The target is the sorbose-specific phosphotransferase enzyme IIB component from the Terrabacteria group, part of a bacterial sugar-uptake system. The binder is a nanobody, numbered here sequentially along its chain. Structures and binding verdicts alike are computed; nothing here has been measured.

Target sequence: MKHILVTRIDDRLIHGQVVTAWIKQYPINKILIIDNELSRNKLMGRIYKAAAPVGIEVVIMDQEMAEGFLKEDPGPKENLMILVKVPQVLEKLIGSGISIDKIILGGMGAKPGRKTFNKNVSANEEETGCFKRIIEGGVEIYYQLVPNDKEVNIRKMLS

Starting design: QVQLVESGGGLVQAGGSLRLSCAASGFTFSTAGMWWYRQAPGKEREWVAAIISSGSRTWYADSVKGRFTISRDNAKNTVYLQMNSLKPEDTAVYYCNVRGLGGYSGGIQYWGQGTQVTVSA

The starting nanobody is modelled against a target helix ending near Gln25 and the loop that follows it, Tyr26 and Pro27. In CDR1, Trp35 covers Lys24 through Pro27, and its side chain hydrogen-bonds to the backbone of Lys24. In CDR2, Ile52 rests on Gln25 and Tyr26, Trp59 covers Leu5, Tyr26 and Pro27, and Ser53 hydrogen-bonds to Gln25 and Asn148. In CDR3, Arg99 lies against Lys24, while the backbones of Gly100 and Gly103 hydrogen-bond to Lys24 and Gln17. Arg57 sits near target Lys102, like charge facing like.

## T31S with R57Y

The T31S and R57Y pair is likely, relative to the best design so far, strongly detrimental to binding the target. Thr31 in CDR1 offers a backbone hydrogen bond to target Asn148, and Arg57 in CDR2 sits near Lys102. The model finds no reliable placement for the variant. Removing a like-charge contact might be expected to help, so the old contacts don't explain the loss, and the two substitutions can't be separated. Neither is kept.

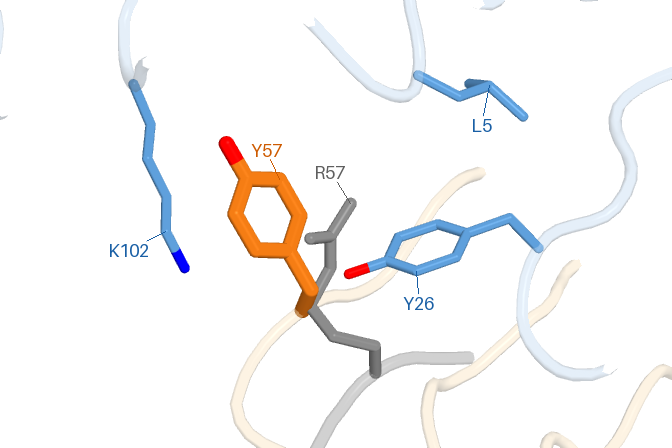
Close-up of R57Y, with the old side chain gray, the new one orange, and target Leu5, Tyr26 and Lys102 blue. Each close-up shows one of several predicted models, with close polar atoms joined by dashes; only those that persist from model to model count as bonds in the text.

## I52M

For I52M, the model expects binding to fall sharply. Ile52, in CDR2, covers target Gln25 and Tyr26; with Met52 the binder no longer docks dependably. Both side chains are nonpolar, so lost greasiness is not an obvious cause, and the contacts leave the result unexplained. Ile52 stays.

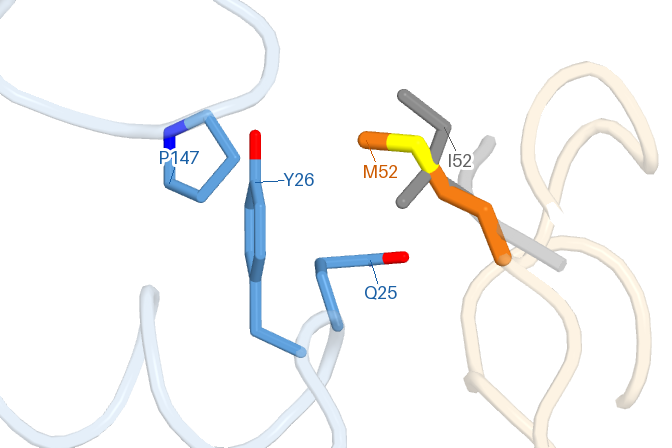
Close-up of I52M, with target Gln25, Tyr26 and Pro147.

## I52D

The binding outlook for I52D is predicted to be strongly negative. The position is the same, over target Gln25 and Tyr26, and again the modelled interface can't be trusted. Here a reason suggests itself: aspartate probably puts a charge where a nonpolar side chain had been resting on Tyr26's ring. Ile52 stays.

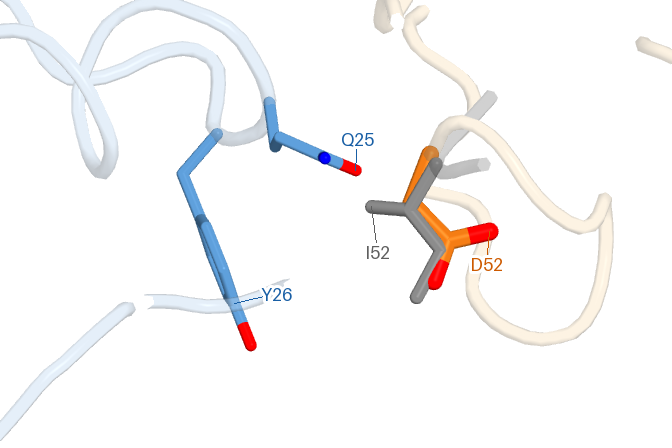
Close-up of I52D, with target Gln25 and Tyr26.

## W59Y with G103N

Binding to the target is what is examined for the W59Y and G103N variant, and the computed result is a large loss relative to the best design so far. Trp59 in CDR2 spans target Leu5, Tyr26 and Pro27; Gly103 in CDR3 holds Gln17 through its backbone. Neither contact survives in a dependable pose. Tyrosine's smaller aromatic surface may cover less, and asparagine adds bulk at a glycine, but the pair doesn't show which matters. Both originals stay.

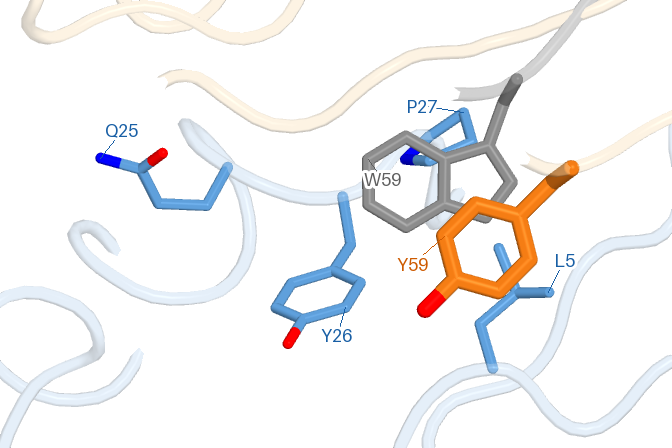
Close-up of W59Y, with target Leu5, Gln25, Tyr26 and Pro27.

## W35Q with I108A

The W35Q and I108A pair is likely, relative to the best design so far, beneficial for binding the target. Trp35 gives up its broad cover of Lys24 to Pro27, and Gln35 keeps only Pro27. Ile108, in CDR3, has no steady target contact before or after. The whole pose shifts: Thr31's backbone now bonds to target Gln25 instead of Asn148, Ala32 lies on Lys24, and Gly33 pairs with Lys24 backbone to backbone. Gly100's bond to Lys24 and Ser53's to Asn148 are lost. A smaller residue at 35 may let CDR1 settle closer, though the credit is shared. Both substitutions carry forward.

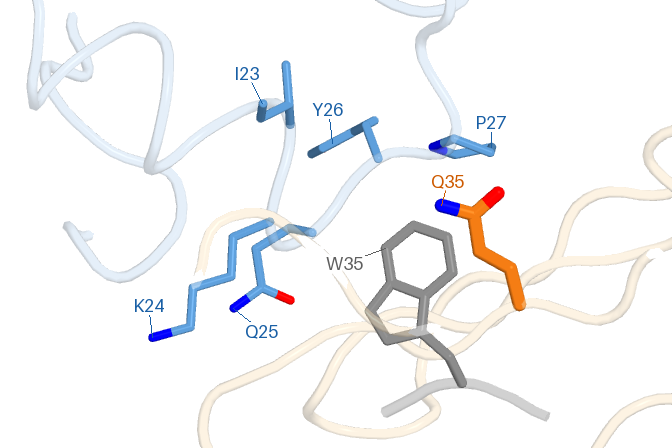
Close-up of W35Q, with target Ile23, Lys24, Gln25, Tyr26 and Pro27.

## Y104T

For Y104T, the model expects binding to rise. Tyr104, in CDR3, lies against target Gln17; Thr104 has only light contact with Thr20. Around it, Ser105 gains contact with Gly16 and a backbone bond to Thr20, and Trp47 pairs with Pro76 through the backbone. The price is a salt bridge from Glu44 to Lys77, plus bonds from Asp62 to His3 and from Arg99 to Ile23's backbone. Perhaps the smaller side chain lets the neighboring loop approach, but the contacts alone don't settle why the trade pays. Thr104 carries forward.

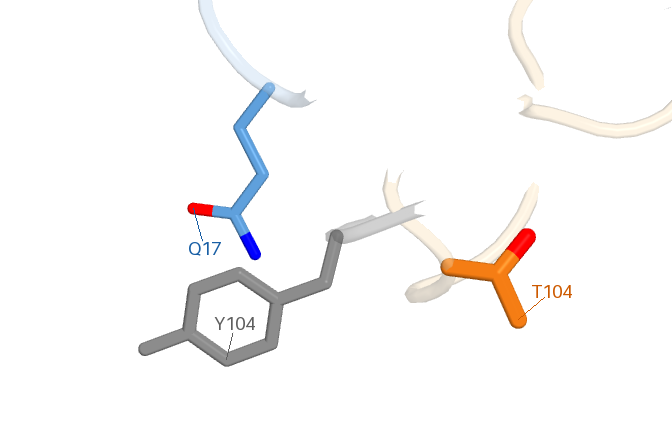
Close-up of Y104T, with target Gln17.

## I52M with R99K

The binding outlook for I52M with R99K is predicted to be positive, a plain gain. In the current pose Ile52 touches only target Gln25, whereas Met52 reaches Tyr26 too. In CDR3, Lys99 does what Arg99 did, its side chain bonding to the backbone of Ile28 and resting on Ile56. Met52's longer nonpolar chain may account for the extra contact. I52M alone fared badly in the starting design, so its value seems to depend on its surroundings, and this pair doesn't isolate it. Both carry forward.

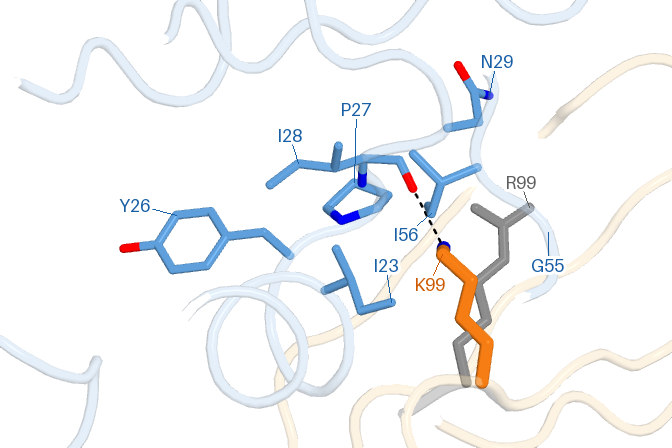
Close-up of R99K, with target Ile23, Tyr26, Pro27, Ile28, Asn29, Gly55 and Ile56.

## A32L with G100P

Binding to the target is what is examined for the A32L and G100P variant, and the predicted result is a large loss relative to the best design so far. Ala32, in CDR1, sits on target Lys24, and Gly100, in CDR3, lightly touches Thr20, Ile23 and Lys24. With both replaced, no trustworthy placement emerges. Leucine's bulk or proline's rigidity could be at fault; the pair can't say which. Ala32 and Gly100 stay.

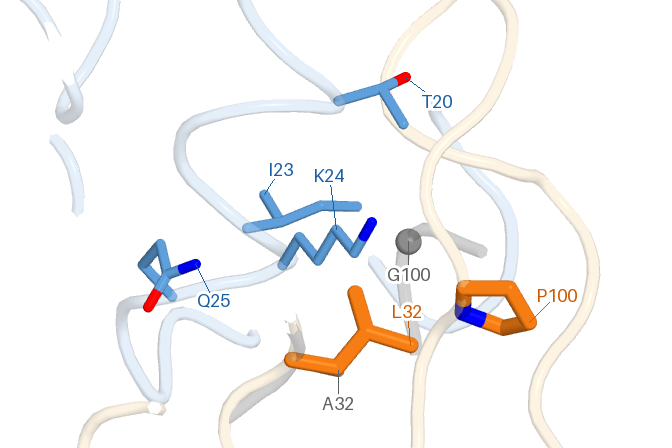
Close-up of G100P and A32L, the variant laid onto the earlier design's pose, with target Thr20, Ile23, Lys24 and Gln25.

## T31D

T31D is likely, relative to the best design so far, neutral for binding the target. Thr31 bonds to target Lys24 and, through its backbone, to Gln25. Asp31 keeps the backbone bond but shows no contact with Lys24, despite their opposite charges. The surviving backbone bond may be what matters more here. Thr31 stays, since nothing is gained.

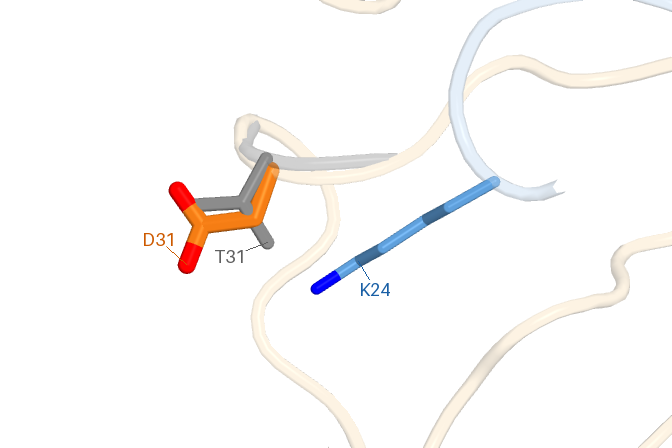
Close-up of T31D, with target Lys24.

## G103S with T104S

For G103S with T104S, the model expects binding to hold. Ser103 keeps the backbone bond to target Gln17. Ser104 loses Thr104's backbone bond to Thr20 and makes only slight contact with Gln17 and Thr20. Serine is small, which probably explains why this stretch of CDR3 accepts it. The best design so far keeps Gly103 and Thr104.

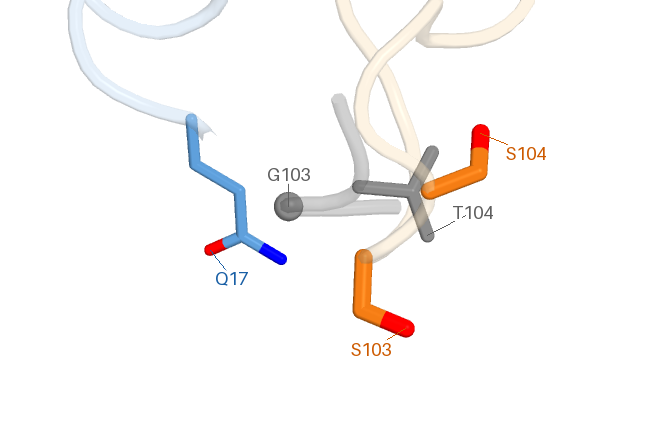
Close-up of T104S and G103S, with target Gln17.

## G33K with Q35F

The binding outlook for G33K with Q35F is predicted to be strongly negative. Gly33 pairs with target Lys24 backbone to backbone, and Gln35 rests on Pro27; the variant has no dependable pose to preserve either. Lys33 would bring a positive charge toward Lys24, a plausible source of trouble, but Phe35 changes at the same time. Gly33 and Gln35 stay.

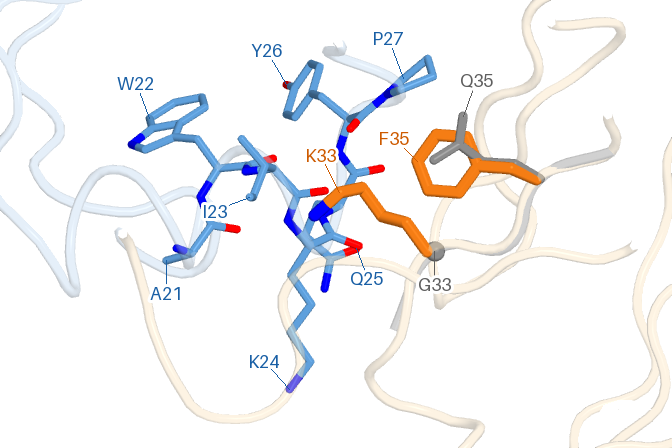
Close-up of G33K and Q35F, the variant laid onto the earlier design's pose, with target Ala21, Trp22, Ile23, Lys24, Gln25, Tyr26 and Pro27.

## M52N with R57V

Binding to the target is what is examined for the M52N and R57V variant, and the computed result is a large loss relative to the best design so far. Met52's contacts with target Gln25 and Tyr26 vanish, as does Arg57's light touch on Tyr26. The backbone bonds from Thr104 and Ser105 to Thr20 go too. Asparagine, shorter and polar, is probably a poor replacement for methionine against Tyr26, although R57V may contribute. Met52 and Arg57 stay.

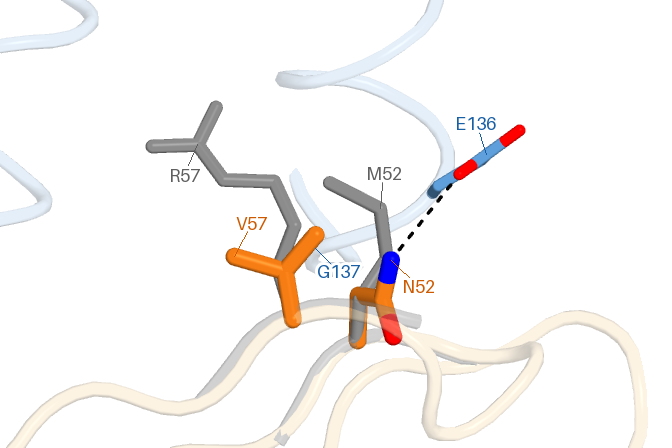
Close-up of M52N and R57V, the old binder laid onto the new pose, with target Glu136 and Gly137.

## Q35W with S105T

The Q35W and S105T pair is likely, relative to the best design so far, strongly detrimental to binding the target. Q35W restores the starting residue over target Pro27, while Ser105 had been touching Gly16 and bonding to Thr20 through its backbone. No reliable interface is modelled. Both replacements are larger, so crowding is a fair guess, at either site or both. Gln35 and Ser105 stay.

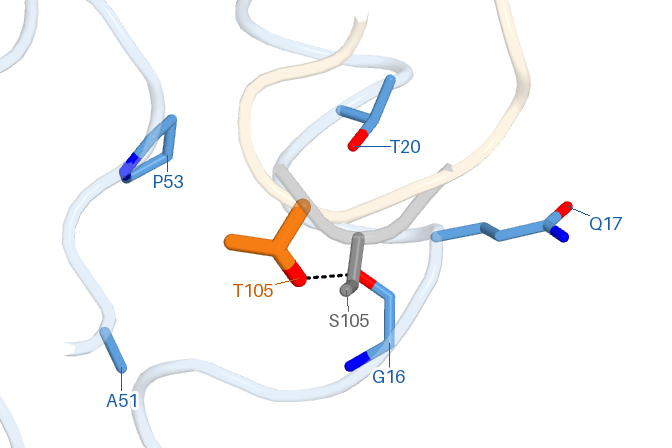
Close-up of S105T, with target Gly16, Gln17, Thr20, Ala51 and Pro53.

## G103R with G107L

For G103R with G107L, the model expects binding to fall sharply. Arg103 loses the backbone bond to target Gln17. Leu107 does rest on Thr20, where Gly107 only grazed Thr20 and Val54, and Trp47 reaches His3. Against that, Ser105 loses Gly16 and Thr20, Met52 loses Tyr26, and Arg57 again sits near Lys102. Two bulky side chains probably push CDR3 out of place. Both glycines stay.

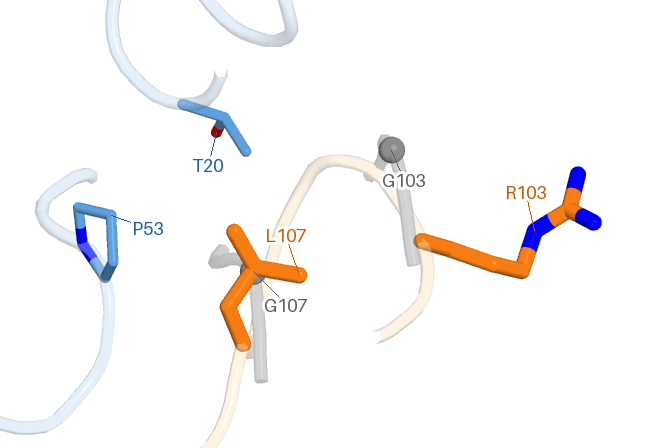
Close-up of G107L and G103R, with target Thr20 and Pro53.

## A32Q with S105N

The binding outlook for A32Q with S105N is predicted to be negative, a plain loss. Gln32 only grazes target Lys24, and Asn105 keeps little more than a touch on Thr20. Nearby, Thr104's backbone bond to Thr20, Gly106's backbone pairing with Val54 and Lys99's contact with Ile56 all disappear. The larger polar side chains may fit less closely, though their effects can't be separated. Ala32 and Ser105 stay.

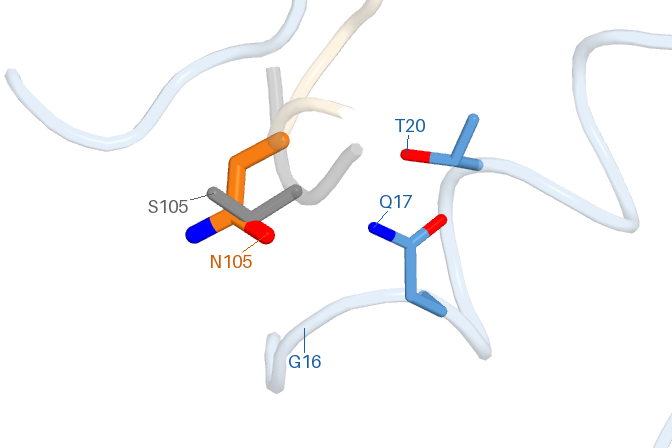
Close-up of S105N, with target Gly16, Gln17 and Thr20.

## The final design

The best design overall carries W35Q, I108A, Y104T, I52M and R99K, and is predicted to bind far better than the start, with a confidently modelled interface.

Final design: QVQLVESGGGLVQAGGSLRLSCAASGFTFSTAGMQWYRQAPGKEREWVAAIMSSGSRTWYADSVKGRFTISRDNAKNTVYLQMNSLKPEDTAVYYCNVKGLGGTSGGAQYWGQGTQVTVSA

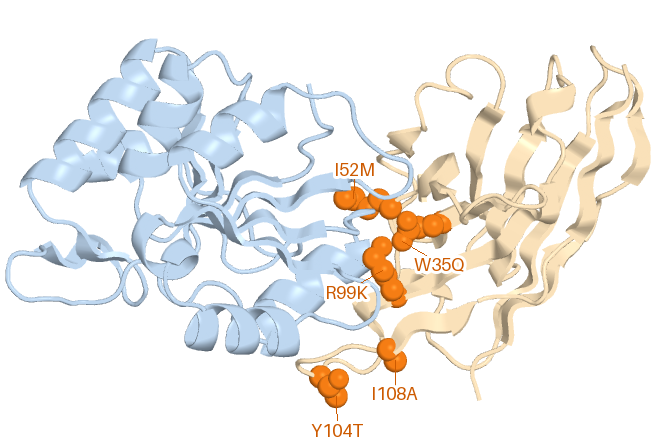
The whole final complex, target pale blue and binder pale orange, with the side chains that differ from the start as orange spheres.

## What this target wants from a binder

The predictions favor a close fit along the target's helix from Gly16 to Gln25 and the loop after it, held largely by backbone hydrogen bonds. In CDR1, they favor small residues at 32 and 33, next to Lys24, and glutamine at 35 over Pro27. Every variant with something larger at these positions loses, though always alongside a second substitution. Position 31 is more forgiving: threonine and aspartate come out level.

In CDR2, position 52 needs a nonpolar side chain for Gln25 and Tyr26. Aspartate fails alone and asparagine fails in a pair; methionine suits the later pose but not the starting one. Trp59 is worth keeping over Tyr26 and Pro27, although its one replacement was tested only in a pair. Position 57 remains unresolved.

In CDR3, the predictions favor small residues from 103 to 107, facing Gln17, Thr20 and Val54. Threonine beats tyrosine at 104, and serine is tolerated at 103 and 104 together. Asparagine or arginine at 103, threonine or asparagine at 105, and leucine at 107 appear only in losing pairs, so suspicion there is reasonable but not proof. At 99, a long basic side chain, arginine or lysine, can reach the backbone of Ile28 and rest on Ile56. Above all, avoid bulk where CDR1 and CDR3 run close to the helix, and charge at position 52.